User: The target is a methyltransferase domain-containing protein from Bacteroidota. Where does my minibinder sit on it?

Target: MDKFKKEVKSVPDLDLSLLGDIRGKSILHLQCHFGMDTLSLSKMGANVVGVDFSEEAIQTAKSLNEELGLNAQFCCCNIYDAPAVLQGQQFDIVYTSYGVVNWLPDLTQWGHVISQMLKDCGRFVIVEFHPVLWMFNEDFSQVRYAYSRKEPYVVEEATYTDSENDNRQKTVTWNHGLAVVLNGLLCNGLQIKSFGEYDYSPFNLFGNMTVEKNGTFKIAGKNGEIPMLFSVVAVKHPQIHGSM

Starting binder: MKKEELMEFLKEILKKNLEYFDKRLKPLAGNPLLRRFFKVMINVFLSKMKKIMESVEEEFEEEES

Predicted complex (target, then binder):
């Protein structure tokens, strides 16, 4: 009983369908958070490295990996530093999902990291919340925010429970439209193999969702009117080496 | 490992991460968009923890059958 026998079923079916057969594949999981999806993929037979900026998230991921008897690897680093931290290691698949691009200031540099970390013929897979979702107020009745904007949304707090300046917290996010996402990949030599948009979520995200028979969630009264997710599969073509 | 020990470990992970999220939400009271991003992240986390805990329950139920 040292190793958990059941599947760790945190990765949604949509994502699994895009990833395909991952047995024996090397996977870099970017912004892995607490590592639940990383461990899910490891349990399915992939060789997975998870990367996240949060030390606390990575420590949680490592503890869970040990307790379940799994063999995933985890690194605490900024994803822009991943090529250096992983010492040039490359992967069959680079994967990221659900609440990732809005934390990143530069999707061109993000696409560069992805291209560097992929083997020739490797693929990038993302399933992410649609930028249209972030335009609306809470009941989806009014447009309140930009679909895509270069300036971030910033909150910087002074914490009164901590009297030192070193305890200030800063929260910074960007709304990136699909052109920014797709061009970040295209300008780094990746080819878009597939693109999808979906009017459902595998997660219950808001107080105004309905549950579908298949266990997915839709915004109540908005069936087909508001995309909730997008997906991209992008491929790195082999380098053509000519002798000069 | 016993069901109770693994479930207690998962509950501790849940507690620790909810405390982290609460710390990040408190200063965002005046920013509805950023609060919404964090609430979405919390709900994704909770959904995945629920599925992992269900998998643990299934593992031990099959062993007792």

Model: Its two helices cover a loop-rich site running from target F4 and K6, past F34, M36 and D37, to W103, W134 and the strands bearing V155 and T171. All structures and binding effects here are computed, not measured.

User: Binder F45, in helix 2, touches target F34 and M36, while binder E59 hydrogen-bonds to the target's K5 and K6 backbone. What happens to affinity with F45K/E59D?

Model: Predicted affinity falls. K45 hydrogen-bonds to target H33 but leaves M36, and D59 loses the backbone bonds, probably through shorter reach. Either could be responsible.

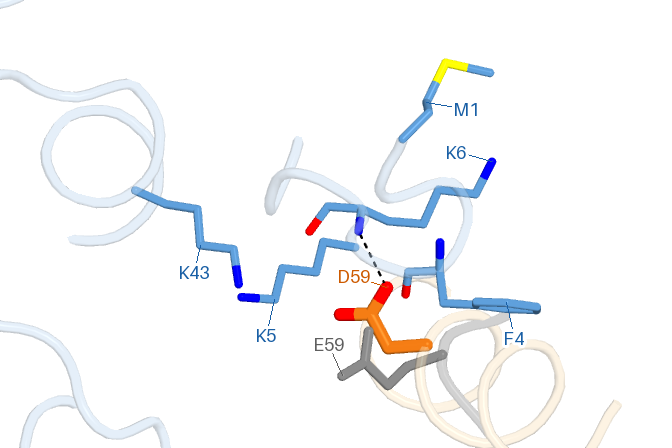
E59D near target F4, K5 and K6, with the old side chain gray, the new one orange and target residues blue. In every panel, a dashed line is a polar contact in that particular model; the text counts only contacts that most of the models share.

User: In helix 1, F9 touches target S63, L64 and E67, I13 meets target T60, and R24 hydrogen-bonds to target T171. Judge F9I/I13M/R24H: does binding drop?

Model: Yes, it is predicted to drop. M13 adds target M36 and L64, but I9 keeps only target E67 and H24 loses the bond. The losses apparently outweigh the gain.

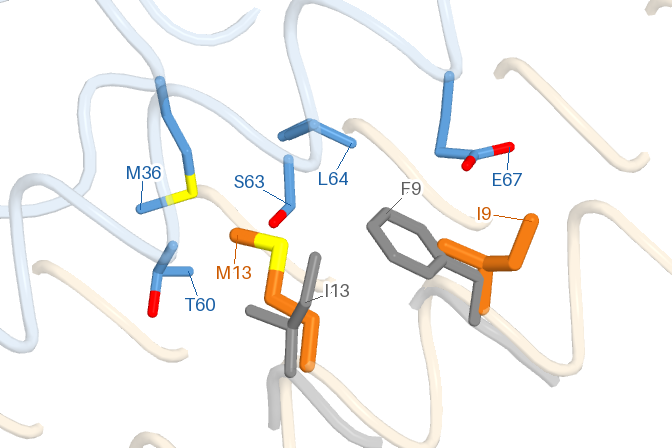
I13M and F9I beside target M36, T60, L64 and E67.

User: L6, in helix 1, touches target F4 and L68; K48, in helix 2, salt-bridges target D37. Would L6I/F45I/K48Q bind better or worse?

Model: Worse, by prediction. I6 loses both partners, I45 leaves target M36, and Q48 trades the salt bridge for a hydrogen bond. Reduced packing and charge pairing may both matter.

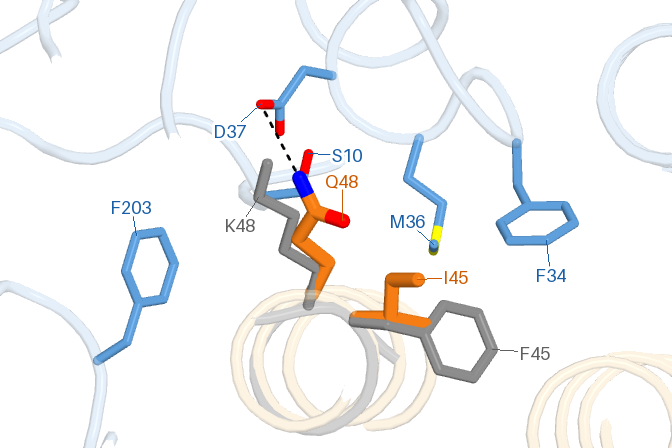
K48Q and F45I near target F34, M36, D37 and F203.

User: L28, in helix 1, touches target V155 and T171; V40, in helix 2, nestles among target F129, W134, L205 and F206. Tell me what L6F/L28E/V40I does to affinity.

Model: It lowers computed affinity. I40 keeps its partners and F6 retains target L68, but E28 disengages. A carboxylate plausibly suits target V155 poorly.

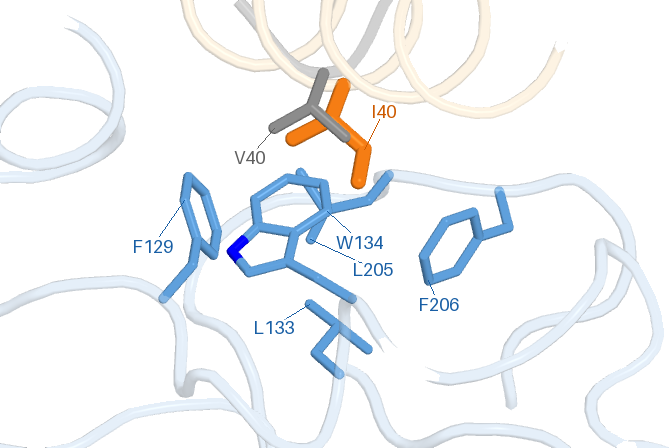
V40I among target F129, W134, L205 and F206.

User: Briefly: L28Q/K48N, at that strand contact and salt bridge, and binding?

Model: It impairs predicted binding. Q28 hydrogen-bonds to target T171 but leaves V155, while N48 loses target D37, probably being short and uncharged.

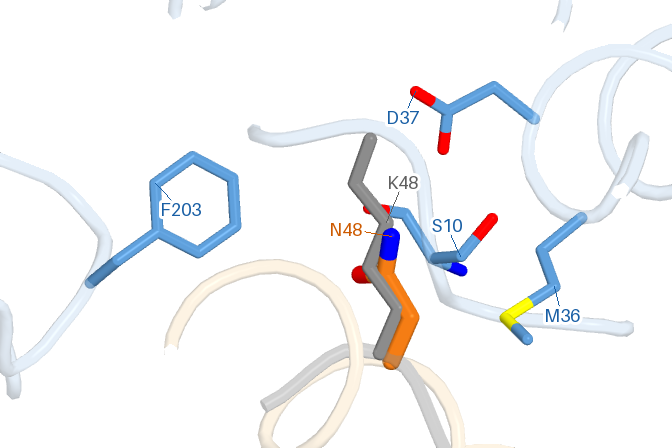
K48N near target S10, M36, D37 and F203.

User: In helix 2, P32 grazes target Y145, and S55 meets target F4 and the E7 backbone. What happens to affinity with L28Y/P32S/S55R?

Model: Modelled affinity falls, although S32 hydrogen-bonds to target Y145 and R55 salt-bridges target E7. Y28 leaves target T171 and R55 leaves target F4, so the new polar contacts may not repay lost packing.

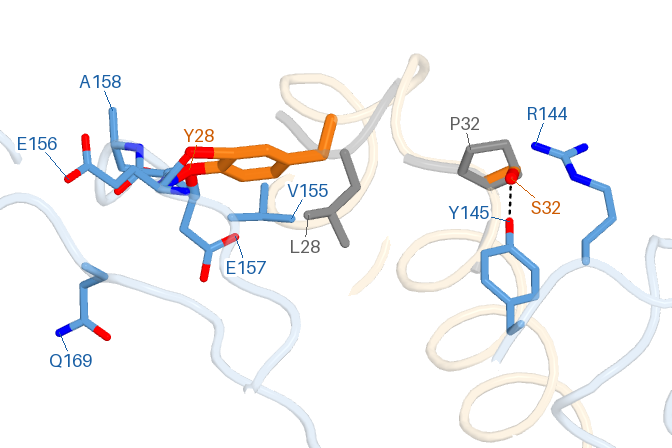
L28Y and P32S near target Y145, V155 and E157.

User: F21, in helix 1, touches target F34; F38, in helix 2, touches target W103 and T171. Judge F21N/F38Y/E59F: does binding drop?

Model: Yes, predicted binding drops. Y38 keeps its partners, but N21 and F59 disengage, suggesting a cost from lost aromatic packing, lost backbone bonds or both.

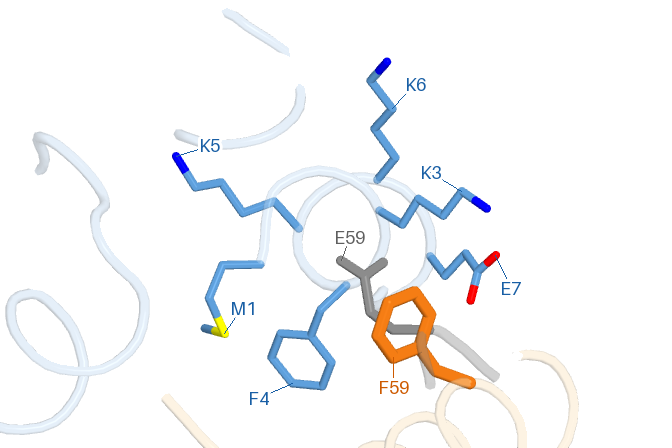
E59F near target F4, K5 and K6.

User: In helix 2, R36 hydrogen-bonds to the target's F136 and N137 backbone, while binder F60 has no lasting contact. Would R36I/S55K/F60D bind better or worse?

Model: Worse, as modelled, so the start remains the current lead. Isoleucine's side chain cannot make those bonds, K55 only brushes target E7, and D60 stays unengaged. Lost backbone bonding is a plausible cause.

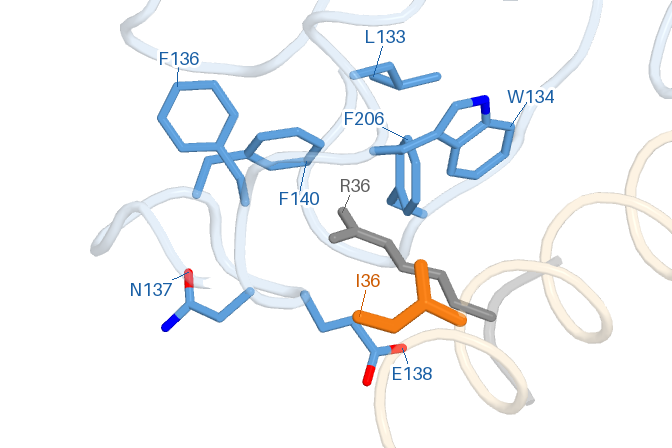
R36I near target F136, N137, E138 and F140.

User: N31, in the connecting loop, touches target V155. Tell me what N31G/F45Y does to affinity.

Model: It raises predicted affinity, and this mutant becomes the current lead. Y45 keeps target F34 and M36, while G31 only grazes target V155. Binder N17 gains a hydrogen bond to target T60, and binder Y20 reaches target F34 and E56, though other contacts fade. The helices may settle differently, but neither replacement earns the credit alone.

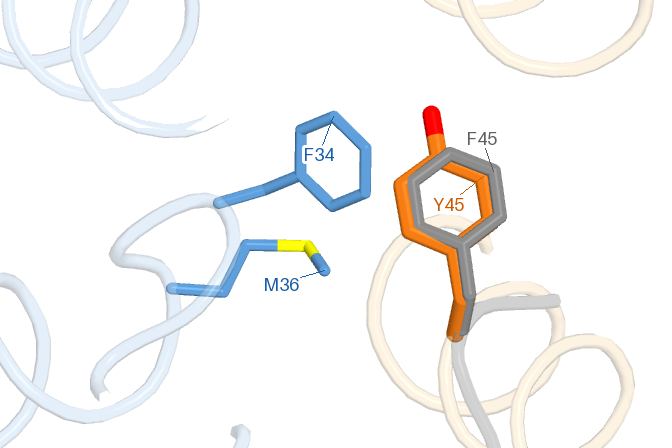
F45Y beside target F34 and M36.

User: P27, in helix 1, touches target E157; L34, in helix 2, touches target W103, V155, T171 and T173. Briefly: P27A/L34V and binding?

Model: No clear predicted effect, so neither is kept. A27 retains its contact and V34 swaps target W103 for Y153. Smaller nonpolar residues seem tolerated here.

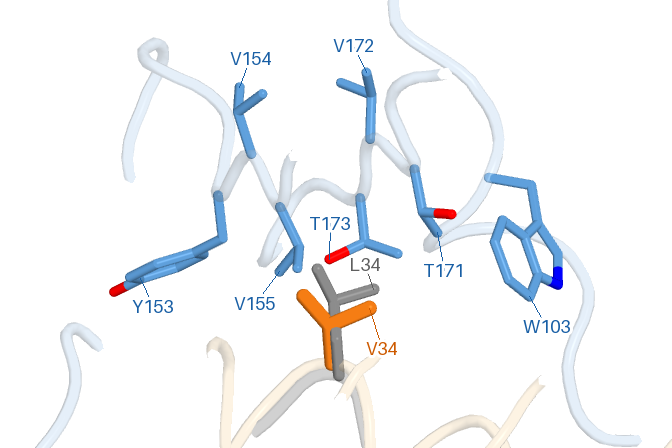
L34V near target W103, Y153, V155 and T173.

User: Binder L6 now rests on target L68, and binder F38 on target W103. What happens to affinity with L6Y/F38Q?

Model: Predicted affinity falls sharply. Y6 keeps target L68 and bonds to the D2 backbone, while Q38 leaves target W103. Removing the ring or crowding position 6 might disturb packing, but the contacts hardly explain so large a fall.

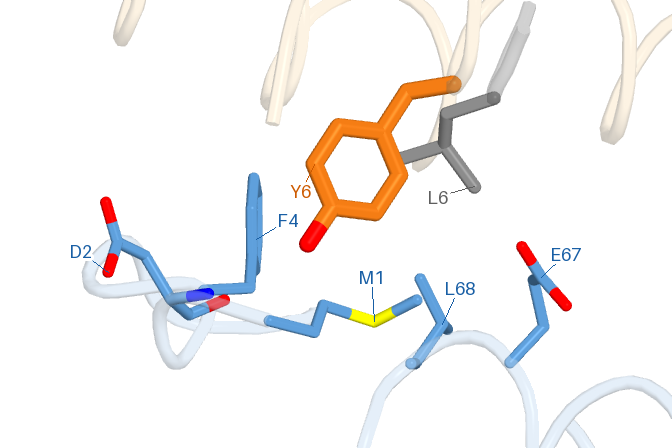
L6Y near target D2, F4 and L68.

User: In helix 2, F37 touches target G99, N102, W103 and W134, K51 grazes target K9, and I52 touches target V8 and M36. Judge F37K/K51G/I52V: does binding drop?

Model: No, predicted binding climbs, making this mutant the current lead. K37 still lies against both target tryptophans and adds hydrogen bonds to target T173, N175 and the W174 backbone. G51 remains peripheral and V52 keeps only target M36. Lysine's nonpolar stem and polar tip probably suit this mixed pocket, although its contribution is not isolated, and binder S55 and E58 also gain bonds to target K9.

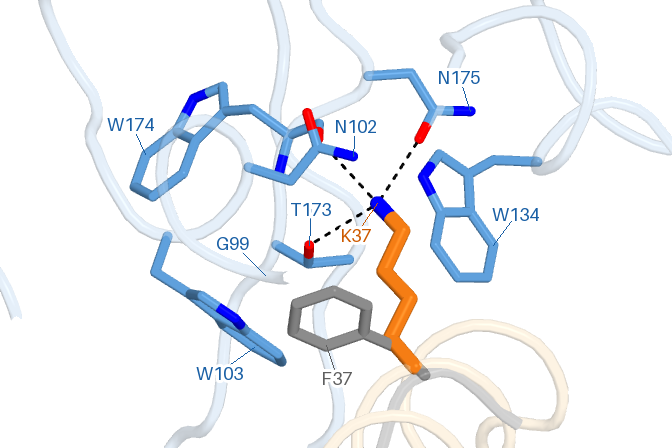
F37K among target W103, W134, T173, W174 and N175.

User: I13 now grazes target T60 and S63, L34 lies on the target's strands, and E62, late in helix 2, salt-bridges target K6. Would I13T/L34I/E62D bind better or worse than the current lead?

Model: Neither; predicted binding is about the same. T13 stays marginal, I34 keeps the same partners and D62 preserves the bridge, which likely explains the tie.

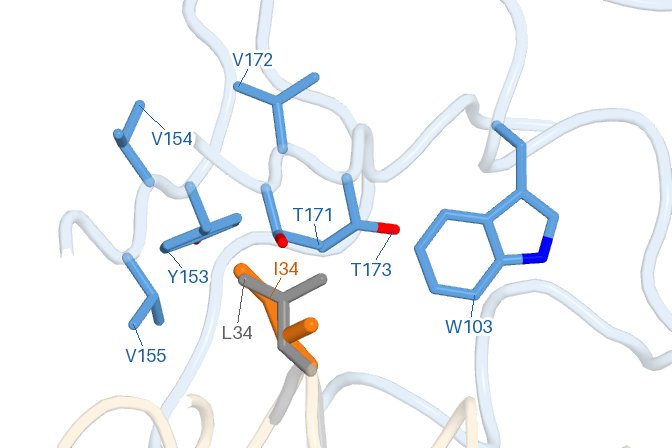
L34I near target W103, V155, T171 and T173.

User: In helix 2, M41 touches target H33 and W103, and N43 hydrogen-bonds to the target's L205 backbone. Tell me what M41L/N43E does to affinity.

Model: It leaves computed affinity about unchanged. L41 exchanges target H33 for G99, and E43 touches target L205 without the bond, which may be dispensable.

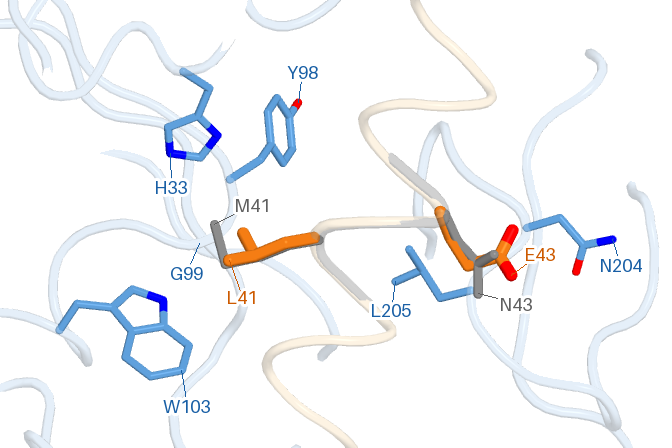
M41L and N43E near target H33, G99, W103 and L205.

User: Briefly: L34I/M41L, both at positions touching target W103, and binding?

Model: No appreciable predicted effect, so the current lead stands. Both still meet target W103, and similar hydrophobic bulk probably suffices.

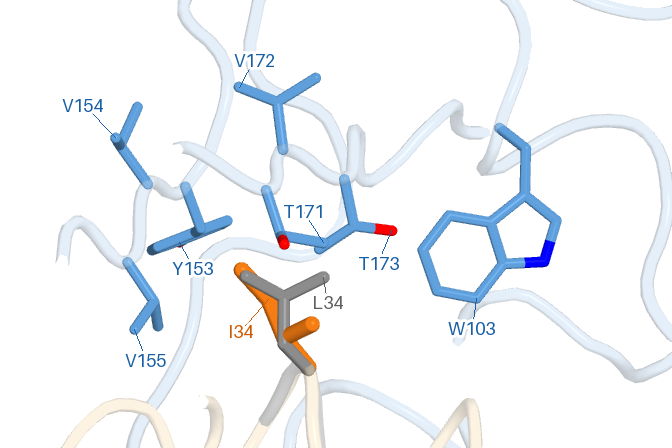
L34I beside target W103, V154, V155 and V172.

User: K37 occupies the mixed pocket; further along helix 2, V44 touches target F129 and F203, and V56 touches target F4. What happens to affinity with K37N/V44W/V56S?

Model: Predicted affinity falls steeply. No reliable bound arrangement emerges, so new contacts are unknown. Tryptophan might crowd the interface, asparagine might fall short of lysine's partners, and serine offers less nonpolar surface.

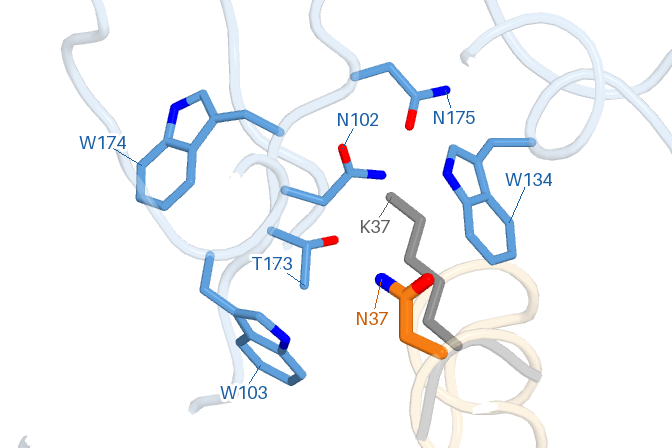
K37N with target W103, W134, T173 and N175.

User: Which design comes out best, and what does this target want?

Model: The best predicted binder carries N31G/F37K/F45Y/K51G/I52V: MKKEELMEFLKEILKKNLEYFDKRLKPLAGGPLLRRKFKVMINVYLSKMKGVMESVEEEFEEEES

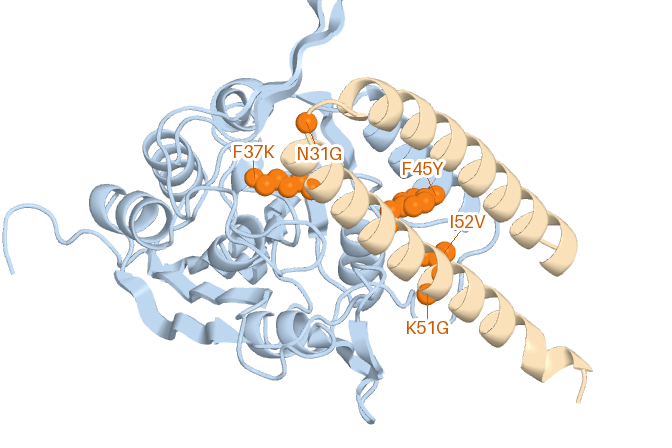
The final complex, with the target pale blue, the binder pale orange and side chains that differ from the start as orange spheres.

The predictions favor an interface carried mainly by helix 2, though every mutant combines replacements, so preferences at single positions are inferred. On the binder, they favor lysine at 37 for the mixed pocket, lysine at 48 opposite target D37, and R36, S55 and E59 for bonding to target backbone. They also favor aromatics at binder 9, 21, 38 and 45, leucine at 6 and 28, and compact valines at 40 and 44, while 34 and 41 accept similar aliphatic residues.

They disfavor polar residues at binder 28 or 38, shorter side chains at 48 or 59, and probably bulk at 44. New polar contacts appear most useful when the surrounding packing survives.